# Fitting a nanobody to a helical surface of a TIGR02301 family protein

A surface that mixes hydrocarbon with charge poses a problem for any binder: covering the nonpolar side chains also strips water from their polar neighbours, which then need new partners. The target here, a TIGR02301 family protein from Parvibaculaceae, presented such a site, largely helical, with leucine, isoleucine and aromatic residues set among arginines and amides.

Target sequence: MLIALSLMMTVAAADPARANPILEDGLSRLAGTLGAVHYLRTLCRPSEGQQWRNKMLDILSSNDIDQASRNALIGAFNAGYSRQQSAHSRCTAAAANLGNTYARQGAQQARQLAGRLGS

Starting nanobody (VHH): QVQLVESGGGLVRTGGSLRLSCAASGSTSDIVLTKWYRQAPGLQREWIATIYVRGNLNYASSVEGRFTGSRENEETVYLYLNNLEPEDTAVYYCEVLKFYSGTTYWGQGTQVTVSS

The two are predicted to dock like this:
């Protein structure tokens, strides 16, 4: 058999489900916010443990989200986490205040998404 | 750094069953999901299942109803292959994604051969 029969080893997009684009954008923003909160609260309130990462896991476990969207949401969470990690190496008043701000923003984002999913 | 070992492959007759495992070791505490792929001779690698750490499962339409995934813990997942057909003959691979990393990790694969 000729070498020319070698096929390119690519991961084909075989996932049959696609996310609603509006839902995907809203969840992506929430995922990034959760990543930011997770880092800042791990830094400033370590006794909260993995609370914020666990909220991200709960979102990922939902049957309403397709596979491609779940991969993108992990990326958004990681990006939000990394941005805060790059900006804050220890718990200052600024980091703690920003953690509070992102926690409130995340709650608002989640409430807005729940309204759209419930319709 | 994560190392993955697939196991449980083998030779089985049409209609038979196998259980594959994907065992992760190393820095495994932040694993989010494990995917299963297969590659038959001369074909592209095909996604077949995703198993999330929190229990959701997704399957490719080509295997839905015949294959079942499960998660034992953060490091170990299984793929149960039922009602196997010769077209299921392939090397089966797992892939792991983690929090805080842009890198995915792959195993070396386990061969499944289904005879007529």
């Amino acid at each position: 058999m000729l070498i020319a029969l070698s096929l390119m080893m690519t991961v084909a997009a075989a996932d049959p489900a696609r996310a609603n684009p509006i839902l995907e954008d809203g969840l992506s923003r929430l995922a990034g916010t959760l990543g930011a909160v997770h880092y800042l609260r791990t830094l400033c309130r370590p006794s909260e443990g993995q609370q914020w990462r666990n909220k991200m896991l709960d979102i990922l476990s939902s049957n309403d989200i397709d596979q491609a969207s779940r991969n993108a949401l992990i990326g958004a969470f990681n990006a939000g986490y990394s941005r805060q990690q790059s900006a804050h190496s220890r718990c200052t008043a600024a980091a703690a205040n920003l953690g509070n701000t992102y926690a409130r923003q995340g709650a608002q984002q989640a409430r807005q998404l729940a309204g759209r999913l419930g319709s | 750094q994560v190392q993955l070992v697939e196991s449980g492959g083998g030779l089985v007759r049409t209609g038979g069953s196998l259980r594959l495992s994907c065992a992760a070791s190393g820095s495994t505490s932040d694993i989010v999901l494990t995917k299963w792929y297969r590659q038959a001779p001369g074909l592209q690698r095909e996604w077949i299942a995703t198993i999330y750490v929190r229990g959701n499962l997704n399957y490719a339409s080509s295997v839905e109803g015949r294959f079942t995934g499960s998660r034992e813990n953060e490091e170990t997942v299984y793929l149960y292959l039922n009602n196997l057909e010769p077209e299921d003959t392939a090397v089966y691979y797992c892939e792991v994604l983690k929090f805080y990393s842009g890198t995915t990790y792959w195993g070396q694969g386990t061969q499944v051969t289904v005879s007529s």

All structures and binding effects described here were predicted by computation, and none was measured. Residues are numbered sequentially along each chain, without an antibody numbering scheme.

In the starting model, all three binding loops met the target. In CDR1, Asp30 formed a salt bridge with target Arg53, while Val32 and Leu33 lay against target Ile74. CDR2 reached target Leu57, Asp58, Ser61, Gln67 and Arg70. CDR3 set Phe99 and Tyr100 around target Phe77 and made backbone hydrogen bonds to target Asn78. Each round began from the current lead, the best design up to that point.

## Round 1: Isoleucine in place of Val32, lysine in place of Gly55

The binder was altered by isoleucine in place of Val32 and lysine in place of Gly55. Its predicted grip was thereby greatly loosened. Val32 had rested on target Ile74, whereas Gly55 in CDR2 had no lasting contact. The variant could not be placed reliably, so neither mutation could be singled out.

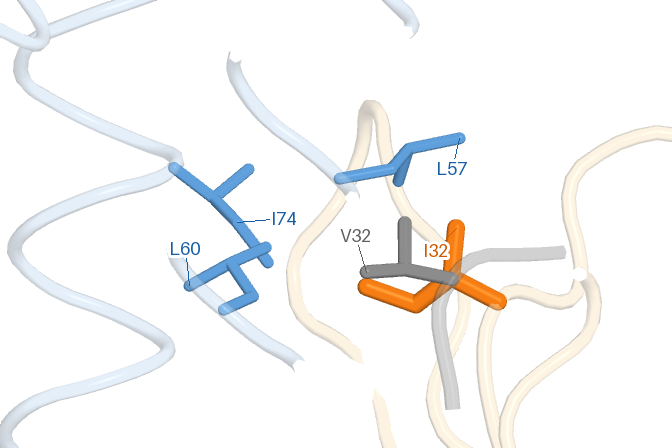
Isoleucine (orange) in place of binder Val32 (gray), with target Leu57, Leu60 and Ile74 (blue). Each close-up shows one of several predicted models, with close polar atoms joined by dashes; the text counts only contacts that most of the models share.

## Round 2: Lysine in place of Leu97

Our model estimated that lysine in place of Leu97 sharply diminished binding. This CDR3 leucine had only grazed target Asn71, yet without it no convincing complex emerged. The position may have been too sheltered from water to accept a charge.

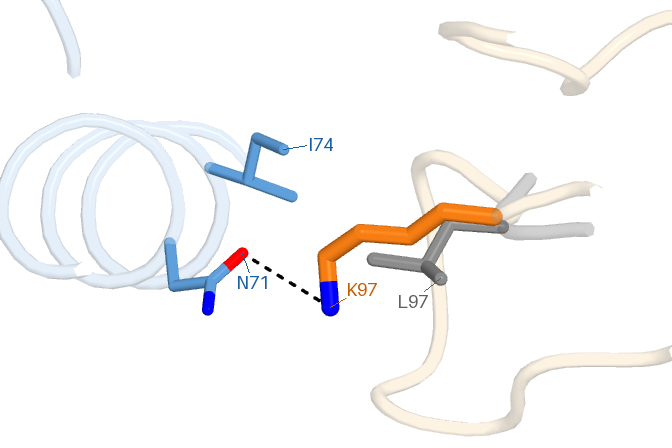
Lysine in place of binder Leu97, with target Asn71 and Ile74.

## Round 3: Phenylalanine in place of Tyr52, histidine in place of Arg54, threonine in place of Ser101

According to the structural model, these three mutations increased binding, and the variant became the current lead. In CDR2, Tyr52 had leaned on target Arg70, and phenylalanine extended that packing to target Leu60 and Ser61. His54 gave up arginine's salt bridge to target Asp58 and only brushed the surface. In CDR3, Thr101 kept the backbone hydrogen bond to target Asn78. Binder Tyr37 also replaced Thr50 as a hydrogen-bond partner of target Gln67. Broader packing may have helped, but this round could not apportion the credit.

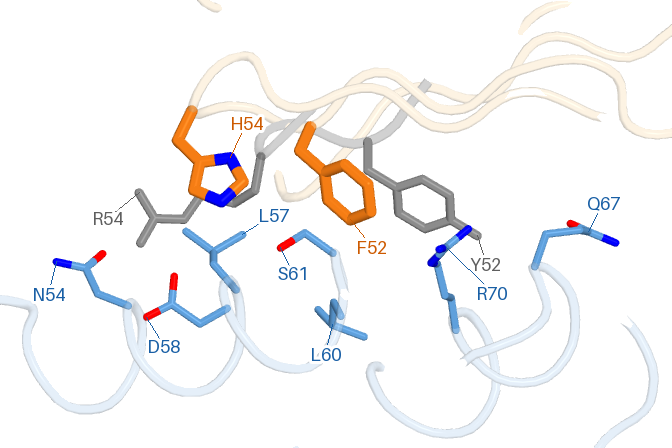
Phenylalanine in place of binder Tyr52 and histidine in place of Arg54, with target Leu57, Asp58, Leu60, Ser61 and Arg70.

## Round 4: Phenylalanine in place of Leu33, asparagine in place of Tyr100

Bearing both substitutions, the binder was predicted to bind far less strongly. Leu33 had covered target Ile74, while Tyr100 had packed against target His38 and Tyr81 and hydrogen-bonded to His38 and Arg53. The variant had no dependable pose, perhaps through crowding at position 33, loss of the ring at 100, or both.

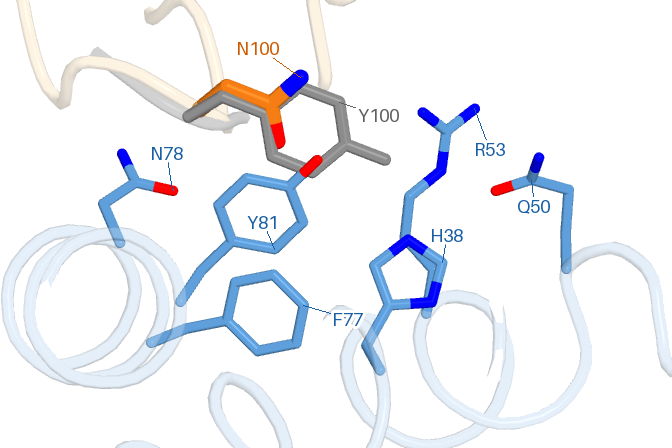
Asparagine in place of binder Tyr100, overlaid on the earlier pose, with target His38, Arg53 and Tyr81.

## Round 5: Asparagine in place of Leu33, methionine in place of His54

The binder received asparagine in place of Leu33 and methionine in place of His54, and its modelled grip was much weakened. No clear binding arrangement remained. Since His54 had made little contact, a polar amide facing target Ile74 was the likelier cause, though it was not tested alone.

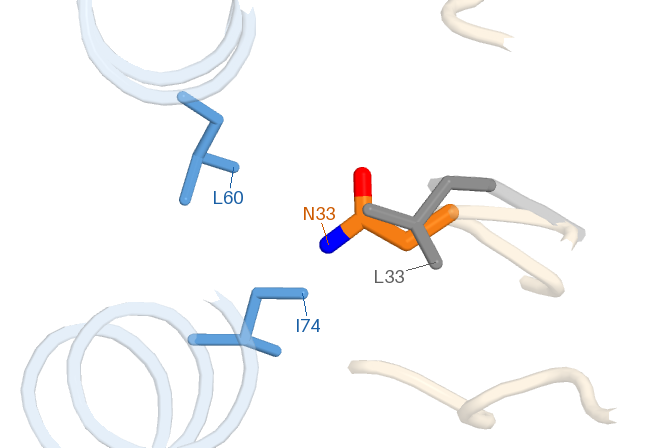
Asparagine in place of binder Leu33, overlaid on the earlier pose, with target Leu60 and Ile74.

## Round 6: Tyrosine in place of Phe99

Our model estimated that tyrosine in place of Phe99 hardly changed binding. The ring still lay against target Arg53 and Phe77 but left target Leu57, which binder His54 now covered. The added hydroxyl seemed merely tolerated, and the current lead kept phenylalanine.

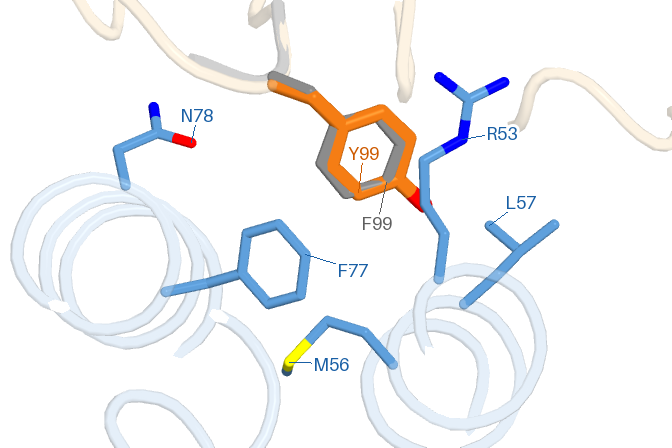
Tyrosine in place of binder Phe99, with target Arg53, Leu57 and Phe77.

## Round 7: Glutamine in place of Leu97

According to the structural model, glutamine in place of Leu97 greatly decreased binding. In the current lead, leucine sat against target Asn71 and Ile74, but glutamine retained only Ile74. Binder Leu33 also lost target Ile74, and binder Lys35 lost hydrogen bonds to target Gln67 and Asn71. New CDR2 contacts did not compensate. Like the lysine result, this suggested that position 97 needed a nonpolar side chain.

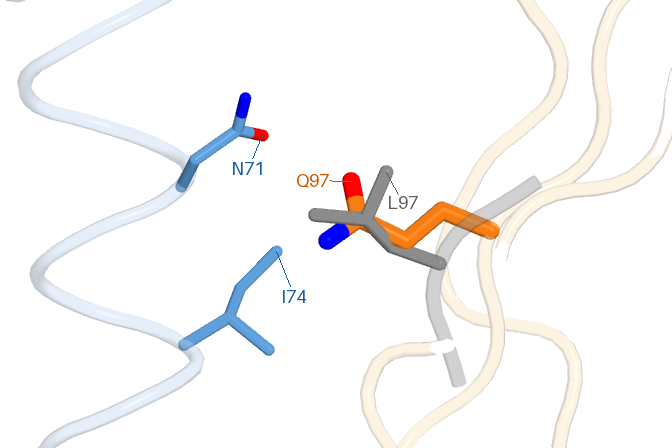
Glutamine in place of binder Leu97, with target Asn71 and Ile74.

## Round 8: Glutamine in place of Phe52, phenylalanine in place of Asn58, lysine in place of Tyr100

Bearing these substitutions, the binder was expected to bind less strongly. It adopted a different pose, in which Gln52 hydrogen-bonded to target Asp58, Ser61 and the Leu57 backbone. Phe58 touched target Ser61 but lacked asparagine's hydrogen bonds to target Asn63 and Arg70. Lys100 kept only the backbone bond to target Asn78. The new contacts apparently failed to repay the losses.

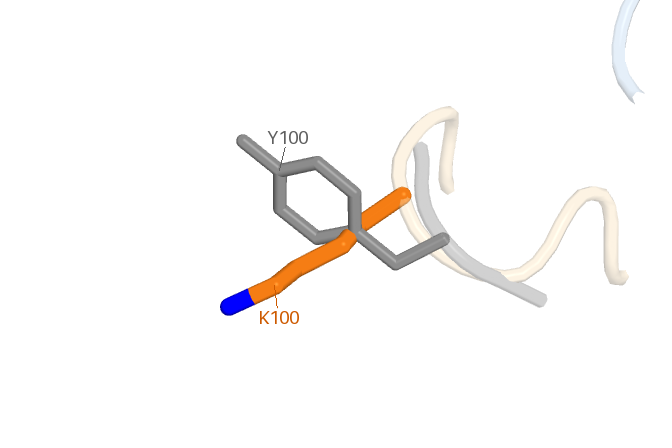
Lysine in place of binder Tyr100, with the old binder overlaid on the new pose.

## Round 9: Tyrosine in place of Lys35 and of Phe99

The binder was altered by tyrosine at both positions. Its predicted grip was thereby tightened, and both mutations entered the current lead. In CDR1, Lys35 had hydrogen-bonded to target Gln67 and Asn71, whereas Tyr35 packed against both and retained a bond to Asn71. Tyr99 again met target Arg53 and Phe77, and binder Leu33 gained contact with target Arg70. Because Tyr99 alone had been neutral, the gain probably came from position 35 or from the combination.

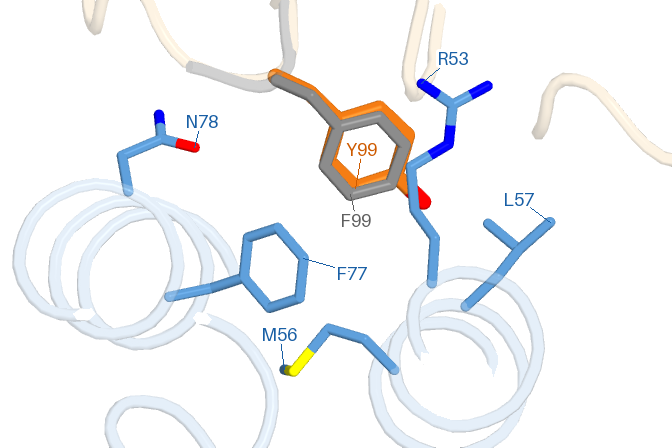
Tyrosine in place of binder Phe99, with target Arg53, Met56, Leu57 and Phe77.

## Round 10: Tyrosine in place of Phe52

Our model estimated that restoring tyrosine in place of Phe52 diminished binding. The ring kept its packing partners and even added hydrogen bonds to target Arg70 and the backbone of target Leu60, so the contacts did not explain the loss. Removing water from the hydroxyl may have cost more than those bonds returned.

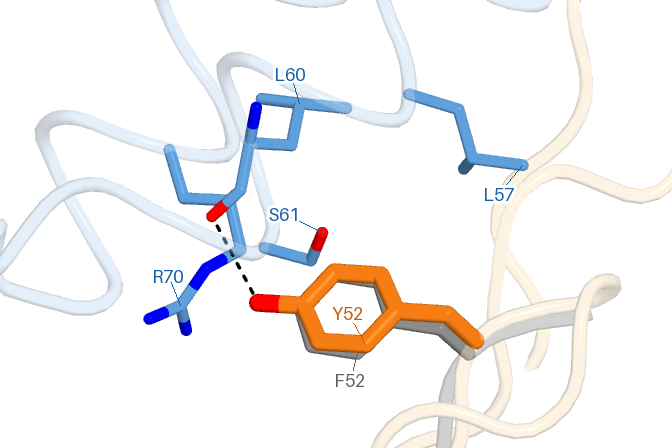
Tyrosine in place of binder Phe52, with target Leu57, Leu60, Ser61 and Arg70.

## Round 11: Lysine in place of Tyr100

According to the structural model, lysine in place of Tyr100 severely decreased binding. No trustworthy pose was found. A flexible cation was presumably a poor substitute for a ring against target His38 and Tyr81, especially near the positive charge of target Arg53.

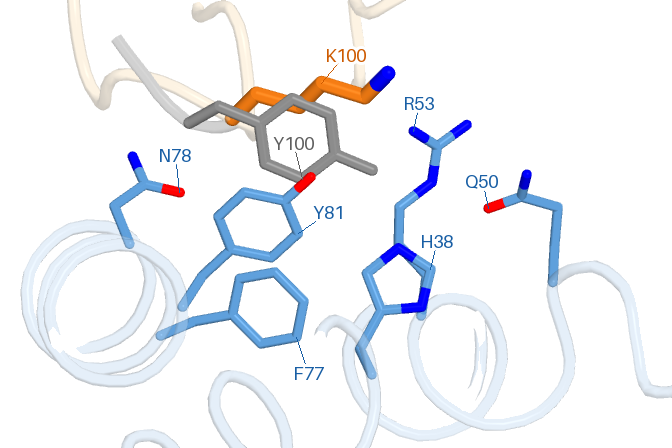
Lysine in place of binder Tyr100, overlaid on the earlier pose, with target His38, Arg53 and Tyr81.

## Round 12: Valine in place of Tyr35

Bearing valine in place of Tyr35, the binder was predicted to bind more strongly and became the current lead. Valine stayed against target Gln67 but no longer reached target Asn71. Binder Thr50 took back the hydrogen bond to target Gln67 from Tyr37, and binder Asn58 gained packing on target Arg70 as Leu33 lost it. A compact nonpolar side chain may have let its neighbours settle more favourably.

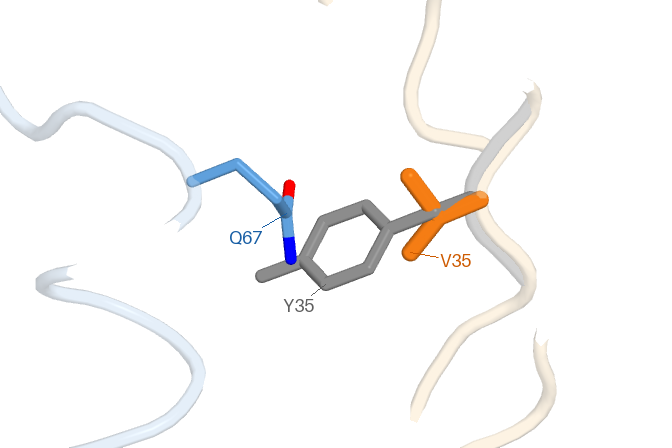
Valine in place of binder Tyr35 beside target Gln67, with the old binder overlaid on the new pose.

## Round 13: Lysine in place of Val35, leucine in place of Tyr99

The binder received both mutations, and its computed grip was greatly loosened. Lys35 scarcely reached target Gln67, while Leu99 added target Met56, Leu57 and Ile74 to the ring's former partners. The pose shifted, however, breaking the salt bridge from Asp30 to target Arg53 and drawing Val32 and Leu33 off target Ile74. Richer packing at one position did not ensure a better interface.

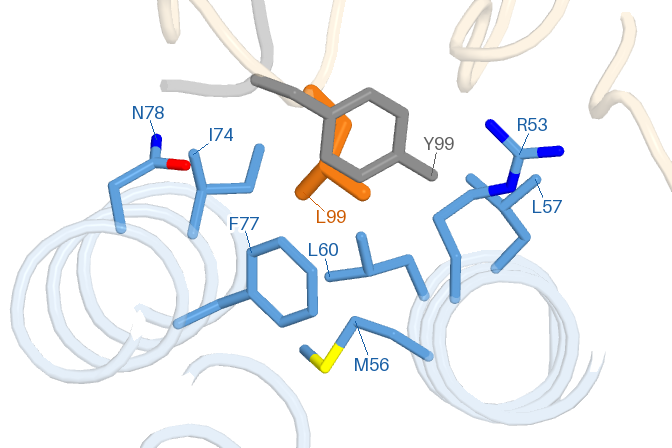
Leucine in place of binder Tyr99, with target Arg53, Met56, Leu57, Ile74 and Phe77.

## Round 14: Glycine in place of Glu95, threonine in place of Lys98

Our model estimated that these CDR3 mutations sharply diminished binding. Glu95 had only skimmed target Asn71, and Lys98 had bonded to target Asn78 through its backbone, so side-chain contacts hardly explained why the variant lacked a credible pose. The loop's shape may have changed.

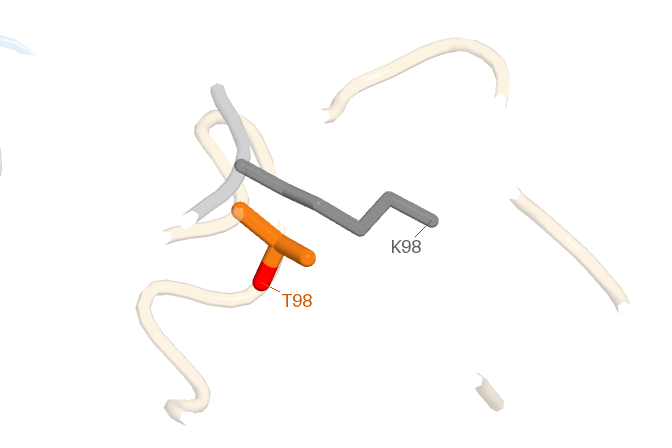
Threonine in place of binder Lys98, overlaid on the earlier pose.

## Round 15: Histidine in place of Tyr100

According to the structural model, histidine in place of Tyr100 decreased binding. The smaller ring still hydrogen-bonded to target His38 and touched target Tyr81, but lost the packing on His38 and the bond to target Arg53. Binder Thr101 also lost its backbone bond to target Asn78. Histidine appeared to be only a partial mimic of tyrosine.

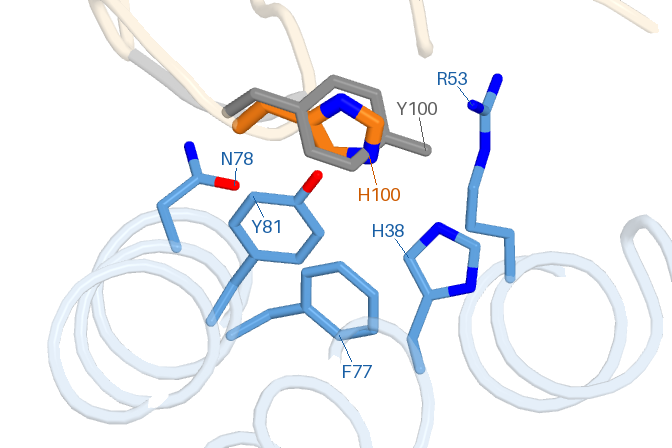
Histidine in place of binder Tyr100, with target His38, Arg53, Asn78 and Tyr81.

## Round 16: Isoleucine in place of Val32, threonine in place of Asn56, glutamine in place of Tyr100

Bearing these substitutions, the binder was expected to bind far less strongly. Its position on the target became uncertain. Asn56 had been marginal to the interface, near target Ser61. Loss of the Tyr100 ring was a plausible cause, although extra bulk beside target Ile74 could have contributed.

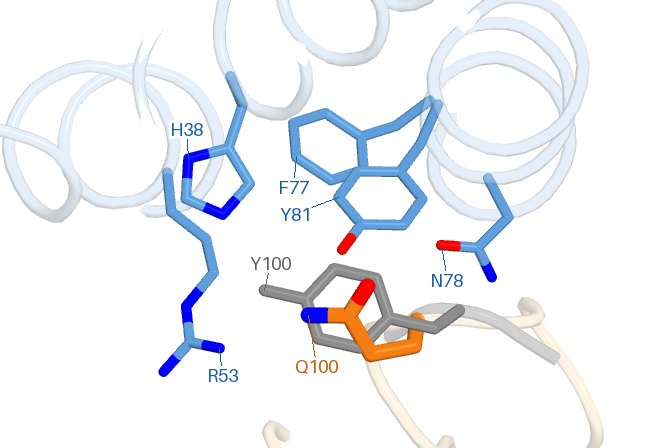
Glutamine in place of binder Tyr100, overlaid on the earlier pose, with target His38, Arg53 and Tyr81.

## Round 17: Threonine in place of Asn58

The binder was altered by threonine in place of Asn58. Its predicted grip stayed about as it was, and the mutation was not retained. Threonine lost the hydrogen bond to target Asn63 and most contact with target Arg70, which also lost its bond to binder Thr50. These CDR2 interactions seemed to bring little net benefit.

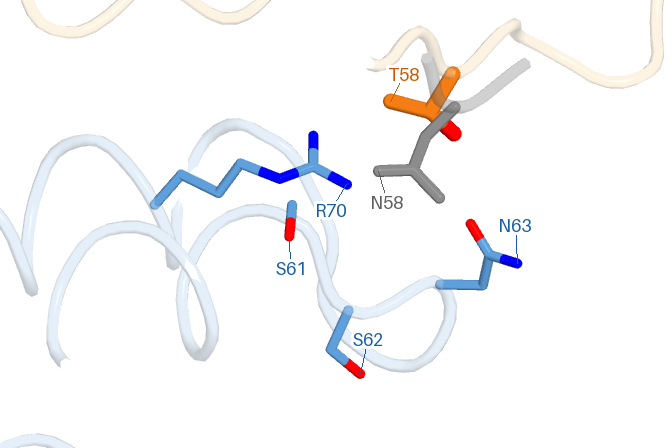
Threonine in place of binder Asn58, with target Ser61, Ser62, Asn63 and Arg70.

## Round 18: Asparagine in place of Val35 and of Thr101, phenylalanine in place of Tyr100

Our model estimated that these mutations greatly diminished binding. Asn35 made only glancing contact with target Gln67 and Arg70. Phe100 lay against target Phe77 and Tyr81 without any of tyrosine's hydrogen bonds, and Asn101 lost hold of target Asn78. CDR1 also gave up its salt bridge and its packing on target Ile74. The damage was too widespread to assign to one mutation.

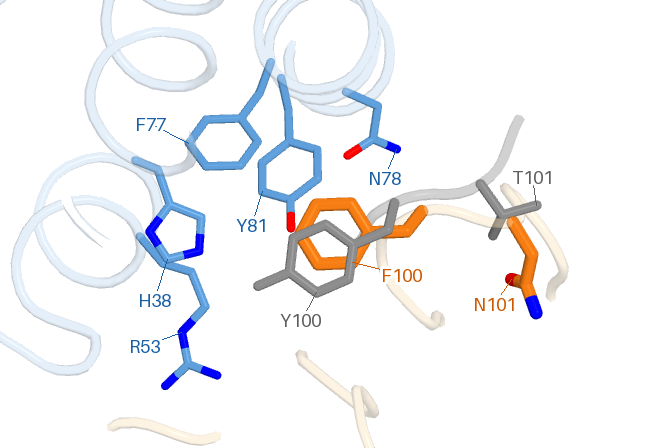
Phenylalanine in place of binder Tyr100 and asparagine in place of Thr101, with target His38, Phe77, Asn78 and Tyr81.

## Round 19: Methionine in place of Leu97, proline in place of Lys98

According to the structural model, this pair greatly decreased binding. Met97 still packed against target Asn71 and Ile74, and Pro98 kept the backbone bond to target Asn78. The contacts offered no explanation, although proline might have strained the loop.

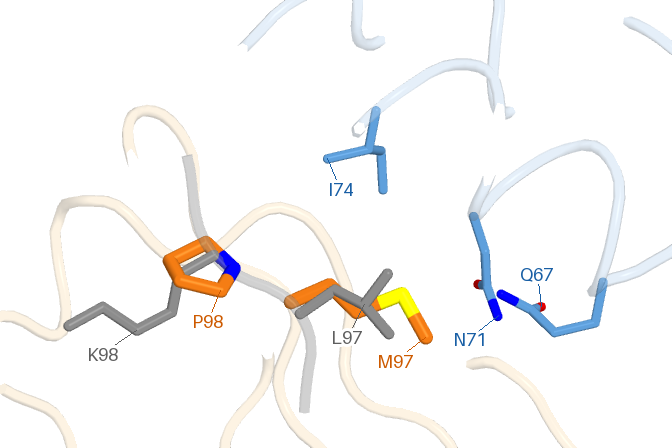
Methionine in place of binder Leu97 and proline in place of Lys98, with target Gln67, Asn71 and Ile74.

## The resulting design and the target's preferences

The best design came from round 12 and was predicted to bind far better than the start. It carried valine in place of Lys35, phenylalanine in place of Tyr52, histidine in place of Arg54, tyrosine in place of Phe99 and threonine in place of Ser101.

Final sequence: QVQLVESGGGLVRTGGSLRLSCAASGSTSDIVLTVWYRQAPGLQREWIATIFVHGNLNYASSVEGRFTGSRENEETVYLYLNNLEPEDTAVYYCEVLKYYTGTTYWGQGTQVTVSS

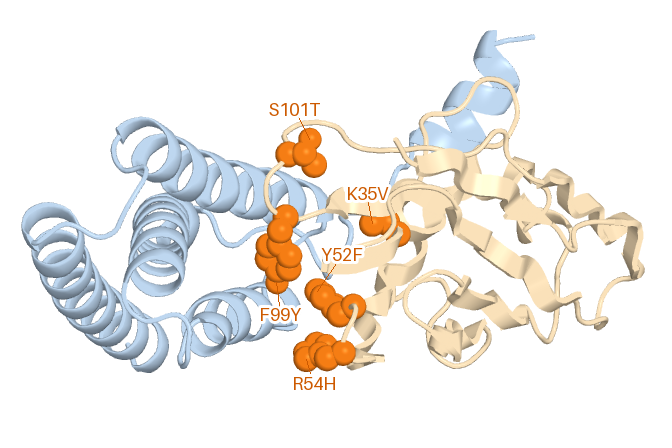
The final complex, with the target pale blue, the binder pale orange and the side chains that differ from the start as orange spheres.

The predictions favoured a binder that covered target Ile74 with aliphatic side chains at 32, 33 and 97, set a compact valine at 35 against target Gln67, and laid phenylalanine at 52 across target Leu57, Leu60, Ser61 and Arg70. At 100 they favoured tyrosine, which combined packing on target His38 and Tyr81 with hydrogen bonds to His38 and Arg53. The best design also preserved the Asp30 salt bridge and the CDR3 backbone bonds to target Asn78. Position 99 accepted phenylalanine or tyrosine, and position 58 asparagine or threonine.

The predictions argued against polar or charged side chains at 97, a hydroxyl on the ring at 52, and every tested replacement of Tyr100. Mutations at binder positions 32, 33, 95 and 98 also fared poorly, but only alongside others, so the case for avoiding them was less certain.